# Designing a minibinder against a MIP18 family-like protein

The binder covers a patch of helix and adjoining loops on a MIP18 family-like domain-containing protein from Chloroflexota. Methionines, prolines and other nonpolar residues make up much of this surface, along with a histidine, a tyrosine and several glutamates. The binder is a helical protein of 65 residues that meets the patch mainly with its first two helices.

Target sequence (possibly one domain of the full protein): MNTRDVEQKLRHVIDPELGIDIVSLGLVYGIEVEGEDVHIAMTTTSPQCPMGEALVGMVESVLEYGERDGTTSVEVVFDPPWDVRMADMAALRQLGLVPR

Starting binder: SYNKEAMLDEILERVIEKGSVEARKNFLLYVKKEKGVSEEKYQELKEAVDRNSDSEDLKEFIKRI

Computed backbone of the complex, before any changes:
């Protein structure tokens, strides 16, 4: 499994606050793959997001689904703080923040 | 815990509204493994996903878990 495969799997994790996948929102700050081991650095839309624990749990689930011999580690970071401008253009359009 | 189950209801609403078939499968797998979720709540969430699906693949997946 490489970083592109990991990213594609993470596109199935929906942020409950905004209803958009965490990759499109720019919530995934880093993906490191070392052999079978995967490390994710990610954030939430705010430090006060009550659903952060569930969001991490869904990241772990999507990466551990099926048979894989490696470990998954997820680090939640708040530096830099997430800003909606980190979202990709499609997500910004869905949020109504840029012209079509 | 009580707060966790209410939070899962909010996540359910987003997953049904905007989630792909795979996102819905992932949510149910997470809920099945998560501590603090009653069997009754798990079955309730499975039924809600099933009721809101037109996907034969998802409906068959739900039967297996």
């Amino acid at each position: 499994m490489n970083t592109r495969d990991v990213e594609q799997k993470l596109r199935h994790v929906i942020d409950p606050e905004l209803g958009i996948d965490i990759v499109s929102l720019g919530l995934v700050y880093g993906i490191e793959v070392e052999g079978e081991d995967v490390h994710i650095a990610m954030t939430t839309t705010s430090p006060q997001c009550p659903m952060g624990e569930a969001l991490v749990g869904m990241v772990e689930s999507v990466l551990e689904y099926g048979e894989r011999d490696g470990t998954t580690s997820v680090e939640v970071v708040f530096d830099p703080p997430w800003d909606v401008r980190m979202a990709d253009m499609a997500a910004l359009r869905q949020l109504g923040l840029v012209p079509r | 815990s009580y707060n966790k189950e209410a939070m899962l209801d909010e996540i359910l609403e987003r997953v049904i509204e905007k989630g792909s078939v795979e996102a819905r499968k992932n949510f149910l797998l997470y809920v099945k493994k998560e501590k603090g979720v009653s069997e009754e709540k798990y079955q309730e969430l499975k039924e809600a996903v099933d009721r809101n699906s037109d996907s034969e693949d998802l409906k068959e997946f739900i039967k297996r878990i």

All structures and shifts in binding described here come from computation, and none has been measured. Each candidate is made from the parent, meaning the best design up to that point, and is compared with it.

## R14K

With R14K, predicted affinity is essentially unchanged. Arg14, on the binder's first helix, lies against target Pro16 and hydrogen-bonds to its backbone. Lysine gives up those contacts and bonds to the backbone of target Glu17 instead. Either long, positive side chain seems able to find a backbone partner in this loop. The parent keeps its arginine.

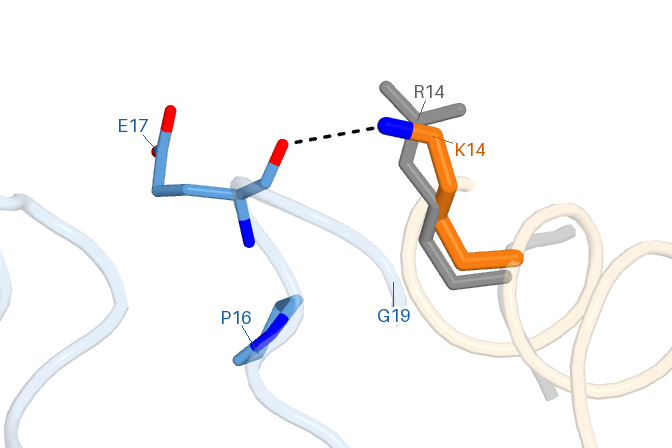
R14K beside target Pro16, Glu17 and Gly19, with the old side chain in gray, the new one in orange and the target's residues in blue. Only one of the repeated predictions is pictured each time, with dashes for its possible hydrogen bonds; the description keeps to bonds found in a majority of the models.

## G19P, L29F and Y30M

The candidate combining G19P, L29F and Y30M comes out behind in the prediction. In the parent, binder loop residue Gly19 only grazes target Ile14. On the second helix, Leu29 rests against target Tyr65, and Tyr30 covers target Ala54, Gly57 and Met58. The candidate cannot be placed reliably on the target, so its contacts are unknown. A stiffer loop, a bulkier residue at 29 or the missing ring at 30 could each be responsible, and all three changes are dropped.

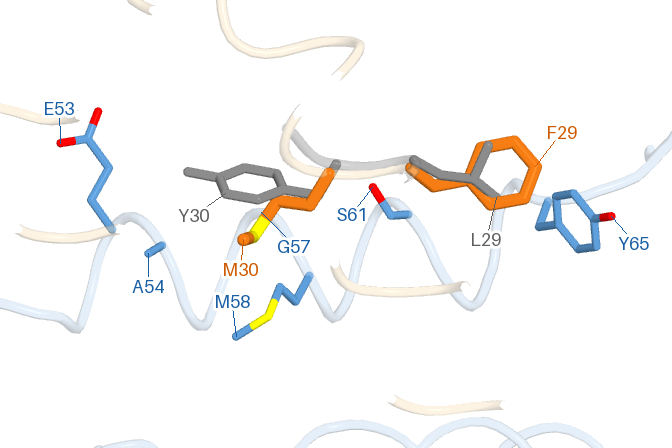
Y30M and L29F, overlaid on the parent's pose, with target Glu53, Ala54, Gly57, Met58, Ser61 and Tyr65.

## E10A

E10A is predicted to be harmful. Glu10, on the binder's first helix, leans on target Met51, while the alanine version has no dependable binding pose. Although glutamate is charged, its carbon stem can pack against a methionine, and a lone methyl group may offer too little of that surface. Glu10 stays.

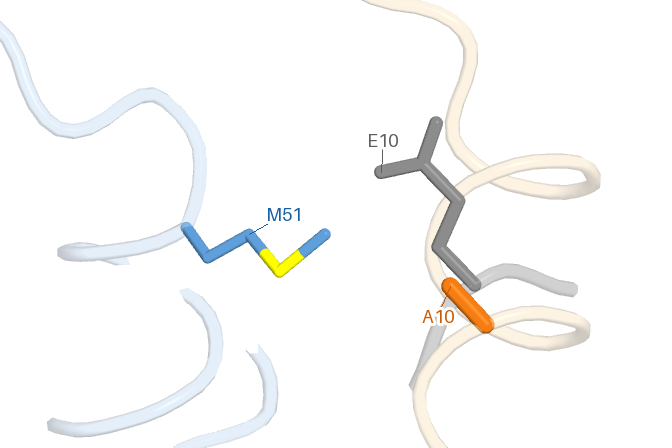
E10A next to target Met51.

## E10T

At the same position, E10T is predicted to be harmless. Threonine touches target Met51 just as glutamate does. This suggests that the negative charge is dispensable and that a modest side chain, somewhat larger than alanine, is enough. With no gain, the change is not adopted.

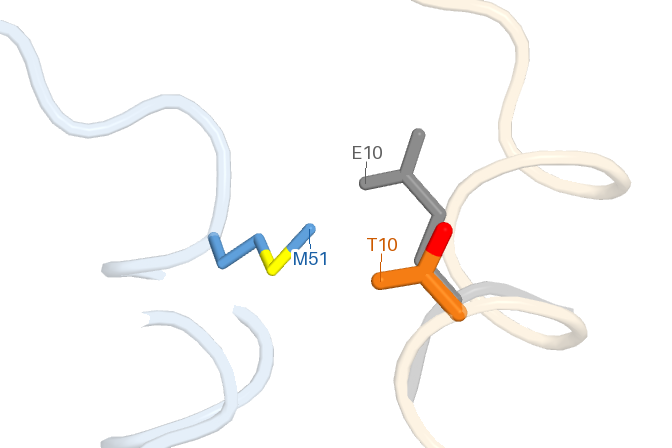
E10T next to target Met51.

## A23E

Predicted affinity is lower with A23E. Ala23, near the start of the binder's second helix, sits against target Ile14, and with glutamate there the model finds no convincing arrangement of the complex. A longer, charged side chain is plausibly a poor match for a close contact with a hydrocarbon. The parent retains alanine.

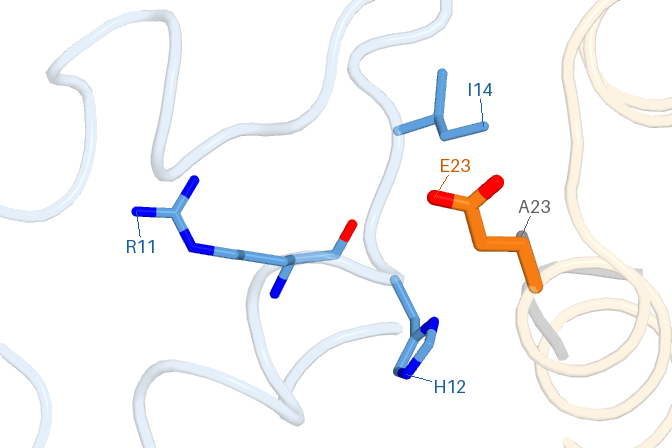
A23E with target Arg11, His12 and Ile14.

## E10Y, K18H and Y30L

Together, E10Y, K18H and Y30L are predicted to be damaging. They alter the parent's contacts from Glu10 to target Met51, from Lys18 at the end of the first helix to target Gly19, and from Tyr30 to the target's Ala54, Gly57 and Met58. How the new side chains would sit is uncertain, because the pose itself is unreliable. Losing the broad ring at 30 is one possible cause, but it cannot be separated from the other changes. None is kept.

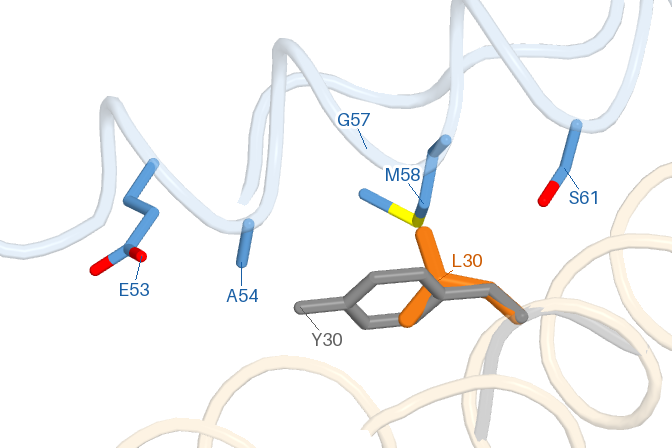
Y30L, overlaid on the parent's pose, with target Glu53, Ala54, Gly57, Met58 and Ser61.

## K18Q, G19R and E22N

The prediction puts the candidate with K18Q, G19R and E22N behind the parent. These changes cluster around the turn between the binder's first two helices, where Lys18 meets target Gly19, the binder's own Gly19 brushes target Ile14, and Glu22 lies on target His12. No trustworthy pose emerges. Glycine allows backbone angles that other residues resist, so the turn may depend on it, though Gly19 is never changed alone. The set is discarded.

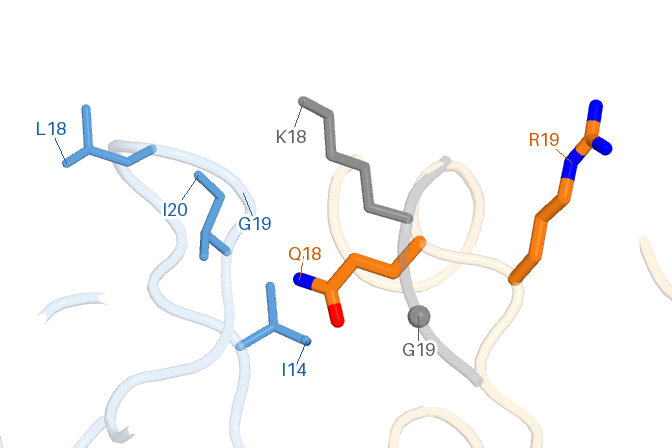
K18Q and G19R, overlaid on the parent's pose, with target Ile14, Leu18, Gly19 and Ile20.

## I11V

I11V is predicted to be tolerated, with no real gain or loss. Ile11, on the binder's first helix, packs against target Pro16 and Met58. The shorter valine keeps Pro16 and touches Met51 in place of Met58. Elsewhere, binder Phe27 reaches Met58, while binder Tyr2 forms a hydrogen bond and Lys4 a salt bridge with target Glu53. Either branched nonpolar residue appears to suit this greasy spot, and the added contacts bring no net advantage. Ile11 remains.

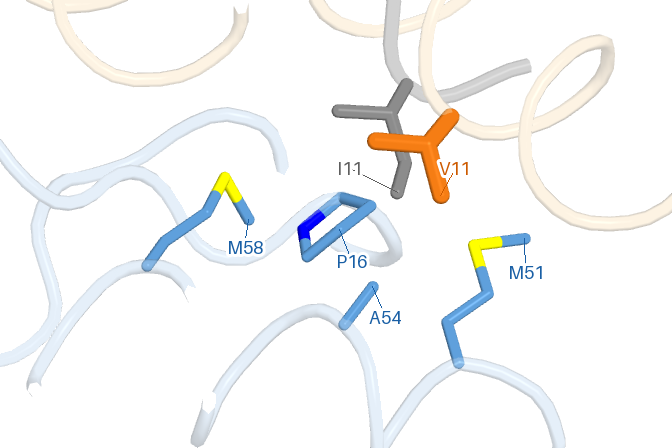
I11V among target Pro16, Met51, Ala54 and Met58.

## M7Q, E10D and N26S

Combining M7Q, E10D and N26S leaves predicted affinity about level. On the binder's first helix, Gln7 keeps methionine's contact with target Met51, loses Ala54 and adds a hydrogen bond to the backbone of target Pro50. Asp10 still touches Met51.

On the second helix, Ser26 stays against target Val62 but lacks the hydrogen bonds that Asn26 makes to the backbone of Met58 and Val62. Binder Phe27 also picks up target Met58. The asparagine's bonds may be worth little, or gains and losses may cancel. The parent is unchanged.

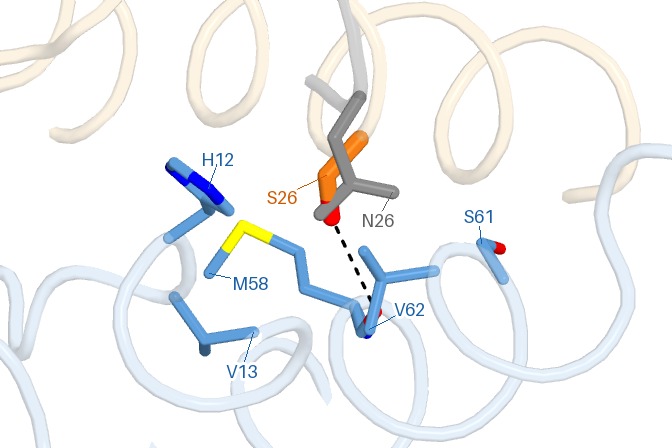
N26S with target His12, Val13, Met58, Ser61 and Val62.

## S20D

Predicted affinity is much higher with S20D. Ser20, in the loop between the binder's first two helices, makes only glancing contact with target His12, whereas aspartate hydrogen-bonds to it. A carboxylate is a good acceptor for a histidine ring, and this pairing is a likely source of the gain. Aspartate just ahead of a helix can also steady its first turn. This candidate becomes the parent.

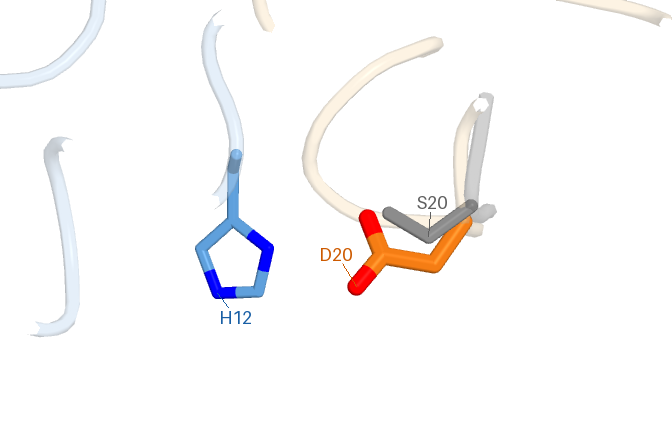
S20D next to target His12.

## Y30F

Y30F comes out behind the new parent in the prediction. Phenylalanine covers the same target residues as tyrosine, namely Ala54, Gly57 and Met58, so the contacts do not explain the loss. The only chemical difference is the hydroxyl, which may be useful where the ring approaches solvent or polar groups. Tyr30 is retained.

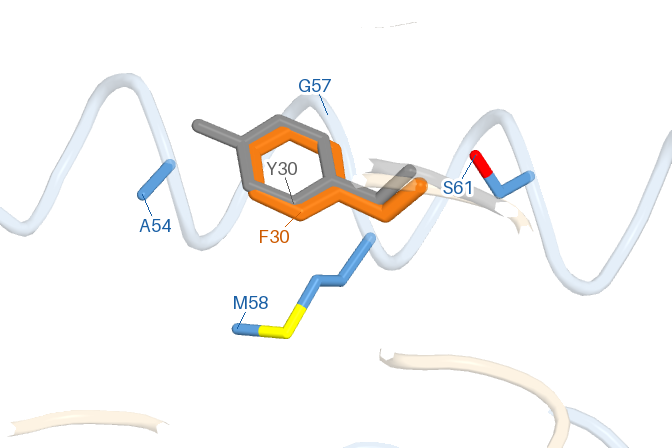
Y30F over target Ala54, Gly57, Met58 and Ser61.

## N26V

N26V is predicted to be strongly advantageous. In the current parent, Asn26 rests on target Val62 without the backbone hydrogen bonds it had at the start. Valine packs against both Met58 and Val62, and binder Ala23 regains its contact with target Ile14. A nonpolar side chain probably suits this hydrophobic spot better than an amide, which is costly to strip of water.

The gain comes despite the loss of hydrogen bonds from binder Arg14 to the backbone of target Glu17 and from binder Asp20 to target His12. The new parent carries both S20D and N26V.

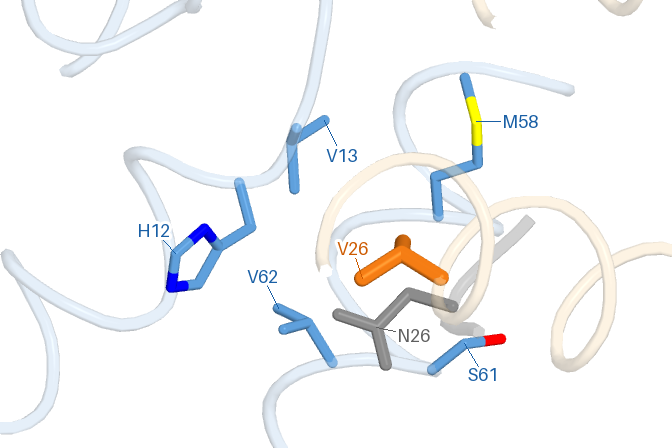
N26V with target His12, Val13, Met58, Ser61 and Val62.

## E22Q

E22Q makes little difference to predicted affinity. Glutamate and glutamine both lie against target His12 from the start of the binder's second helix. They have nearly the same shape, so the contact seems to rely on packing more than on charge. Glu22 stays in the parent.

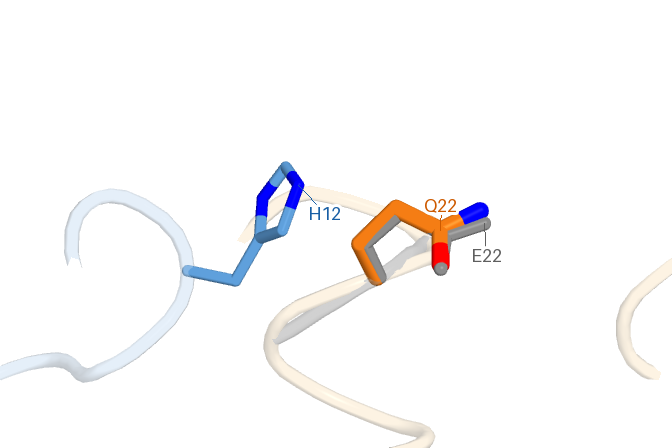
E22Q next to target His12.

## M7K, E22M and F61T

For M7K, E22M and F61T together, predicted affinity is lower. Binder Lys7 keeps target Met51 but trades methionine's contact with Ala54 for a hydrogen bond to the backbone of Pro50. Binder Met22 holds on to target His12 and extends to Tyr65. On the binder's fourth helix, Phe61 packs against that same tyrosine, while Thr61 has no lasting contact with the target.

Binder Lys25 also comes to rest on Tyr65, and the Arg14 and Asp20 hydrogen bonds return, yet these additions are not enough. Removing the aromatic ring at 61 or placing a charge beside Met51 could account for the loss. None of the changes is carried forward from this candidate.

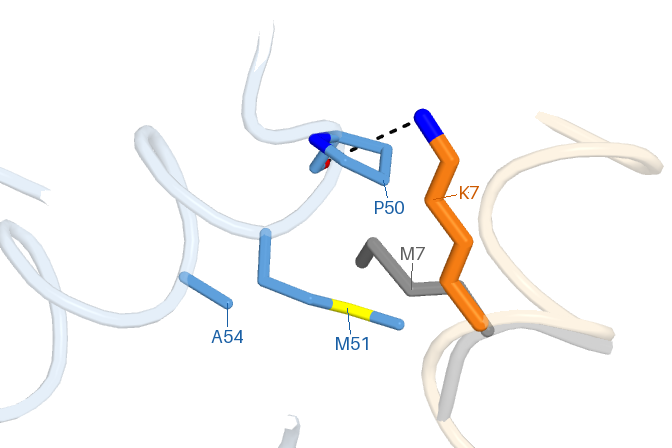
M7K with target Pro50, Met51 and Ala54.

## A23R

A23R is predicted to be very harmful. Arginine keeps alanine's contact with target Ile14, adds packing on target His12 and forms a salt bridge with target Asp21, so the contacts alone do not account for the drop. Since glutamate also fares poorly here, the likely problem is fitting a long, charged side chain of either sign into a space suited to a methyl group. Ala23 is kept.

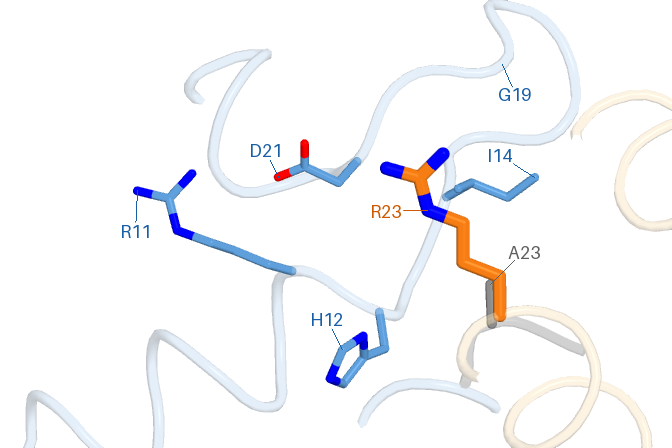
A23R with target Arg11, His12, Ile14, Gly19 and Asp21.

## E13D, E22M and E34K

The candidate with E13D, E22M and E34K comes out ahead in the prediction. Position 13, on the binder's first helix, has no stable contact with the target as either residue. Met22 again spans target His12 and Tyr65, where glutamate reaches only His12. In the loop after the second helix, Glu34 makes no regular contact in the parent, and in the starting design it sits near the like-charged target Glu53. Lys34 forms a salt bridge with that glutamate.

Binder Arg14 and Asp20 recover their hydrogen bonds to the target's Glu17 backbone and His12, and binder Lys25 gains one to target Tyr65. Binder Met7 loses target Ala54, and binder Ala23 loses target Ile14. The charge reversal and the wider packing of Met22 are both plausible contributors, but neither is tested alone, and Met22 also appears in a losing candidate. All three changes are adopted.

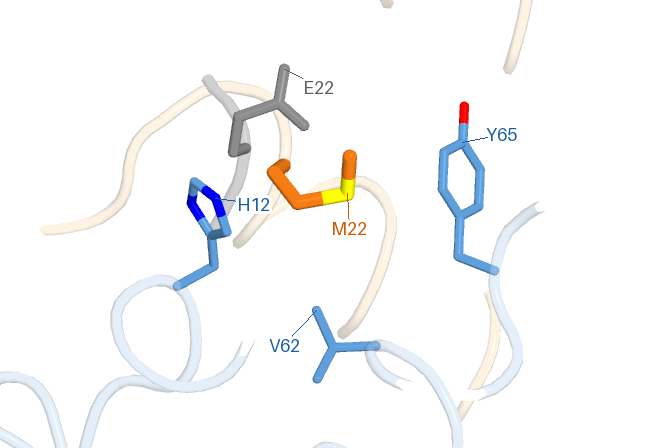
E22M with target His12, Val62 and Tyr65.

## The resulting design

The best design overall carries E13D, S20D, E22M, N26V and E34K. Its predicted affinity is far higher than that of the starting binder, and its interface is modelled with confidence.

Final binder: SYNKEAMLDEILDRVIEKGDVMARKVFLLYVKKKKGVSEEKYQELKEAVDRNSDSEDLKEFIKRI

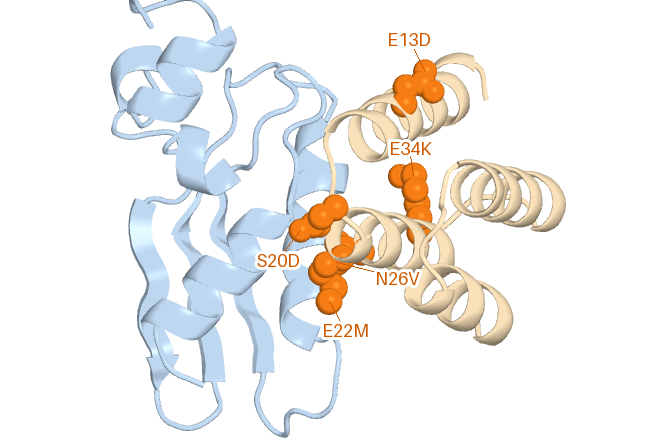
The final complex, with the target in pale blue, the binder in pale orange and the side chains that differ from the start as orange spheres.

## What this target wants from a binder

The predictions favor nonpolar packing at the center of the site. Binder Val26 covers target Met58 and Val62, supported by Phe27 on Met58 and by Ile11, or a valine, on the neighboring Pro16 and Met51. Binder Met7 and a modest side chain at 10, such as glutamate or threonine, also cover Met51. Tyrosine is preferred at 30, where it lies over target Ala54, Gly57 and Met58 and, in the final model, hydrogen-bonds to Glu53.

Around the rim, the predictions favor aspartate at 20 facing target His12, and accept arginine or lysine at 14 for the backbone of the Pro16 and Glu17 loop. In the final model, binder Met22, Lys25, Leu29 and Phe61 surround target Tyr65, while binder Lys33 and Lys34 pair with target Glu64 and Glu53. The separate worth of these last contacts is untested.

The predictions argue against long, charged residues at 23, alanine at 10 and phenylalanine at 30. Replacing binder Gly19 or Phe61 also calls for caution, although the evidence comes only from combined changes. Extra hydrogen bonds and salt bridges do not by themselves raise predicted affinity, and a side chain's fit to its surroundings appears to be the better guide.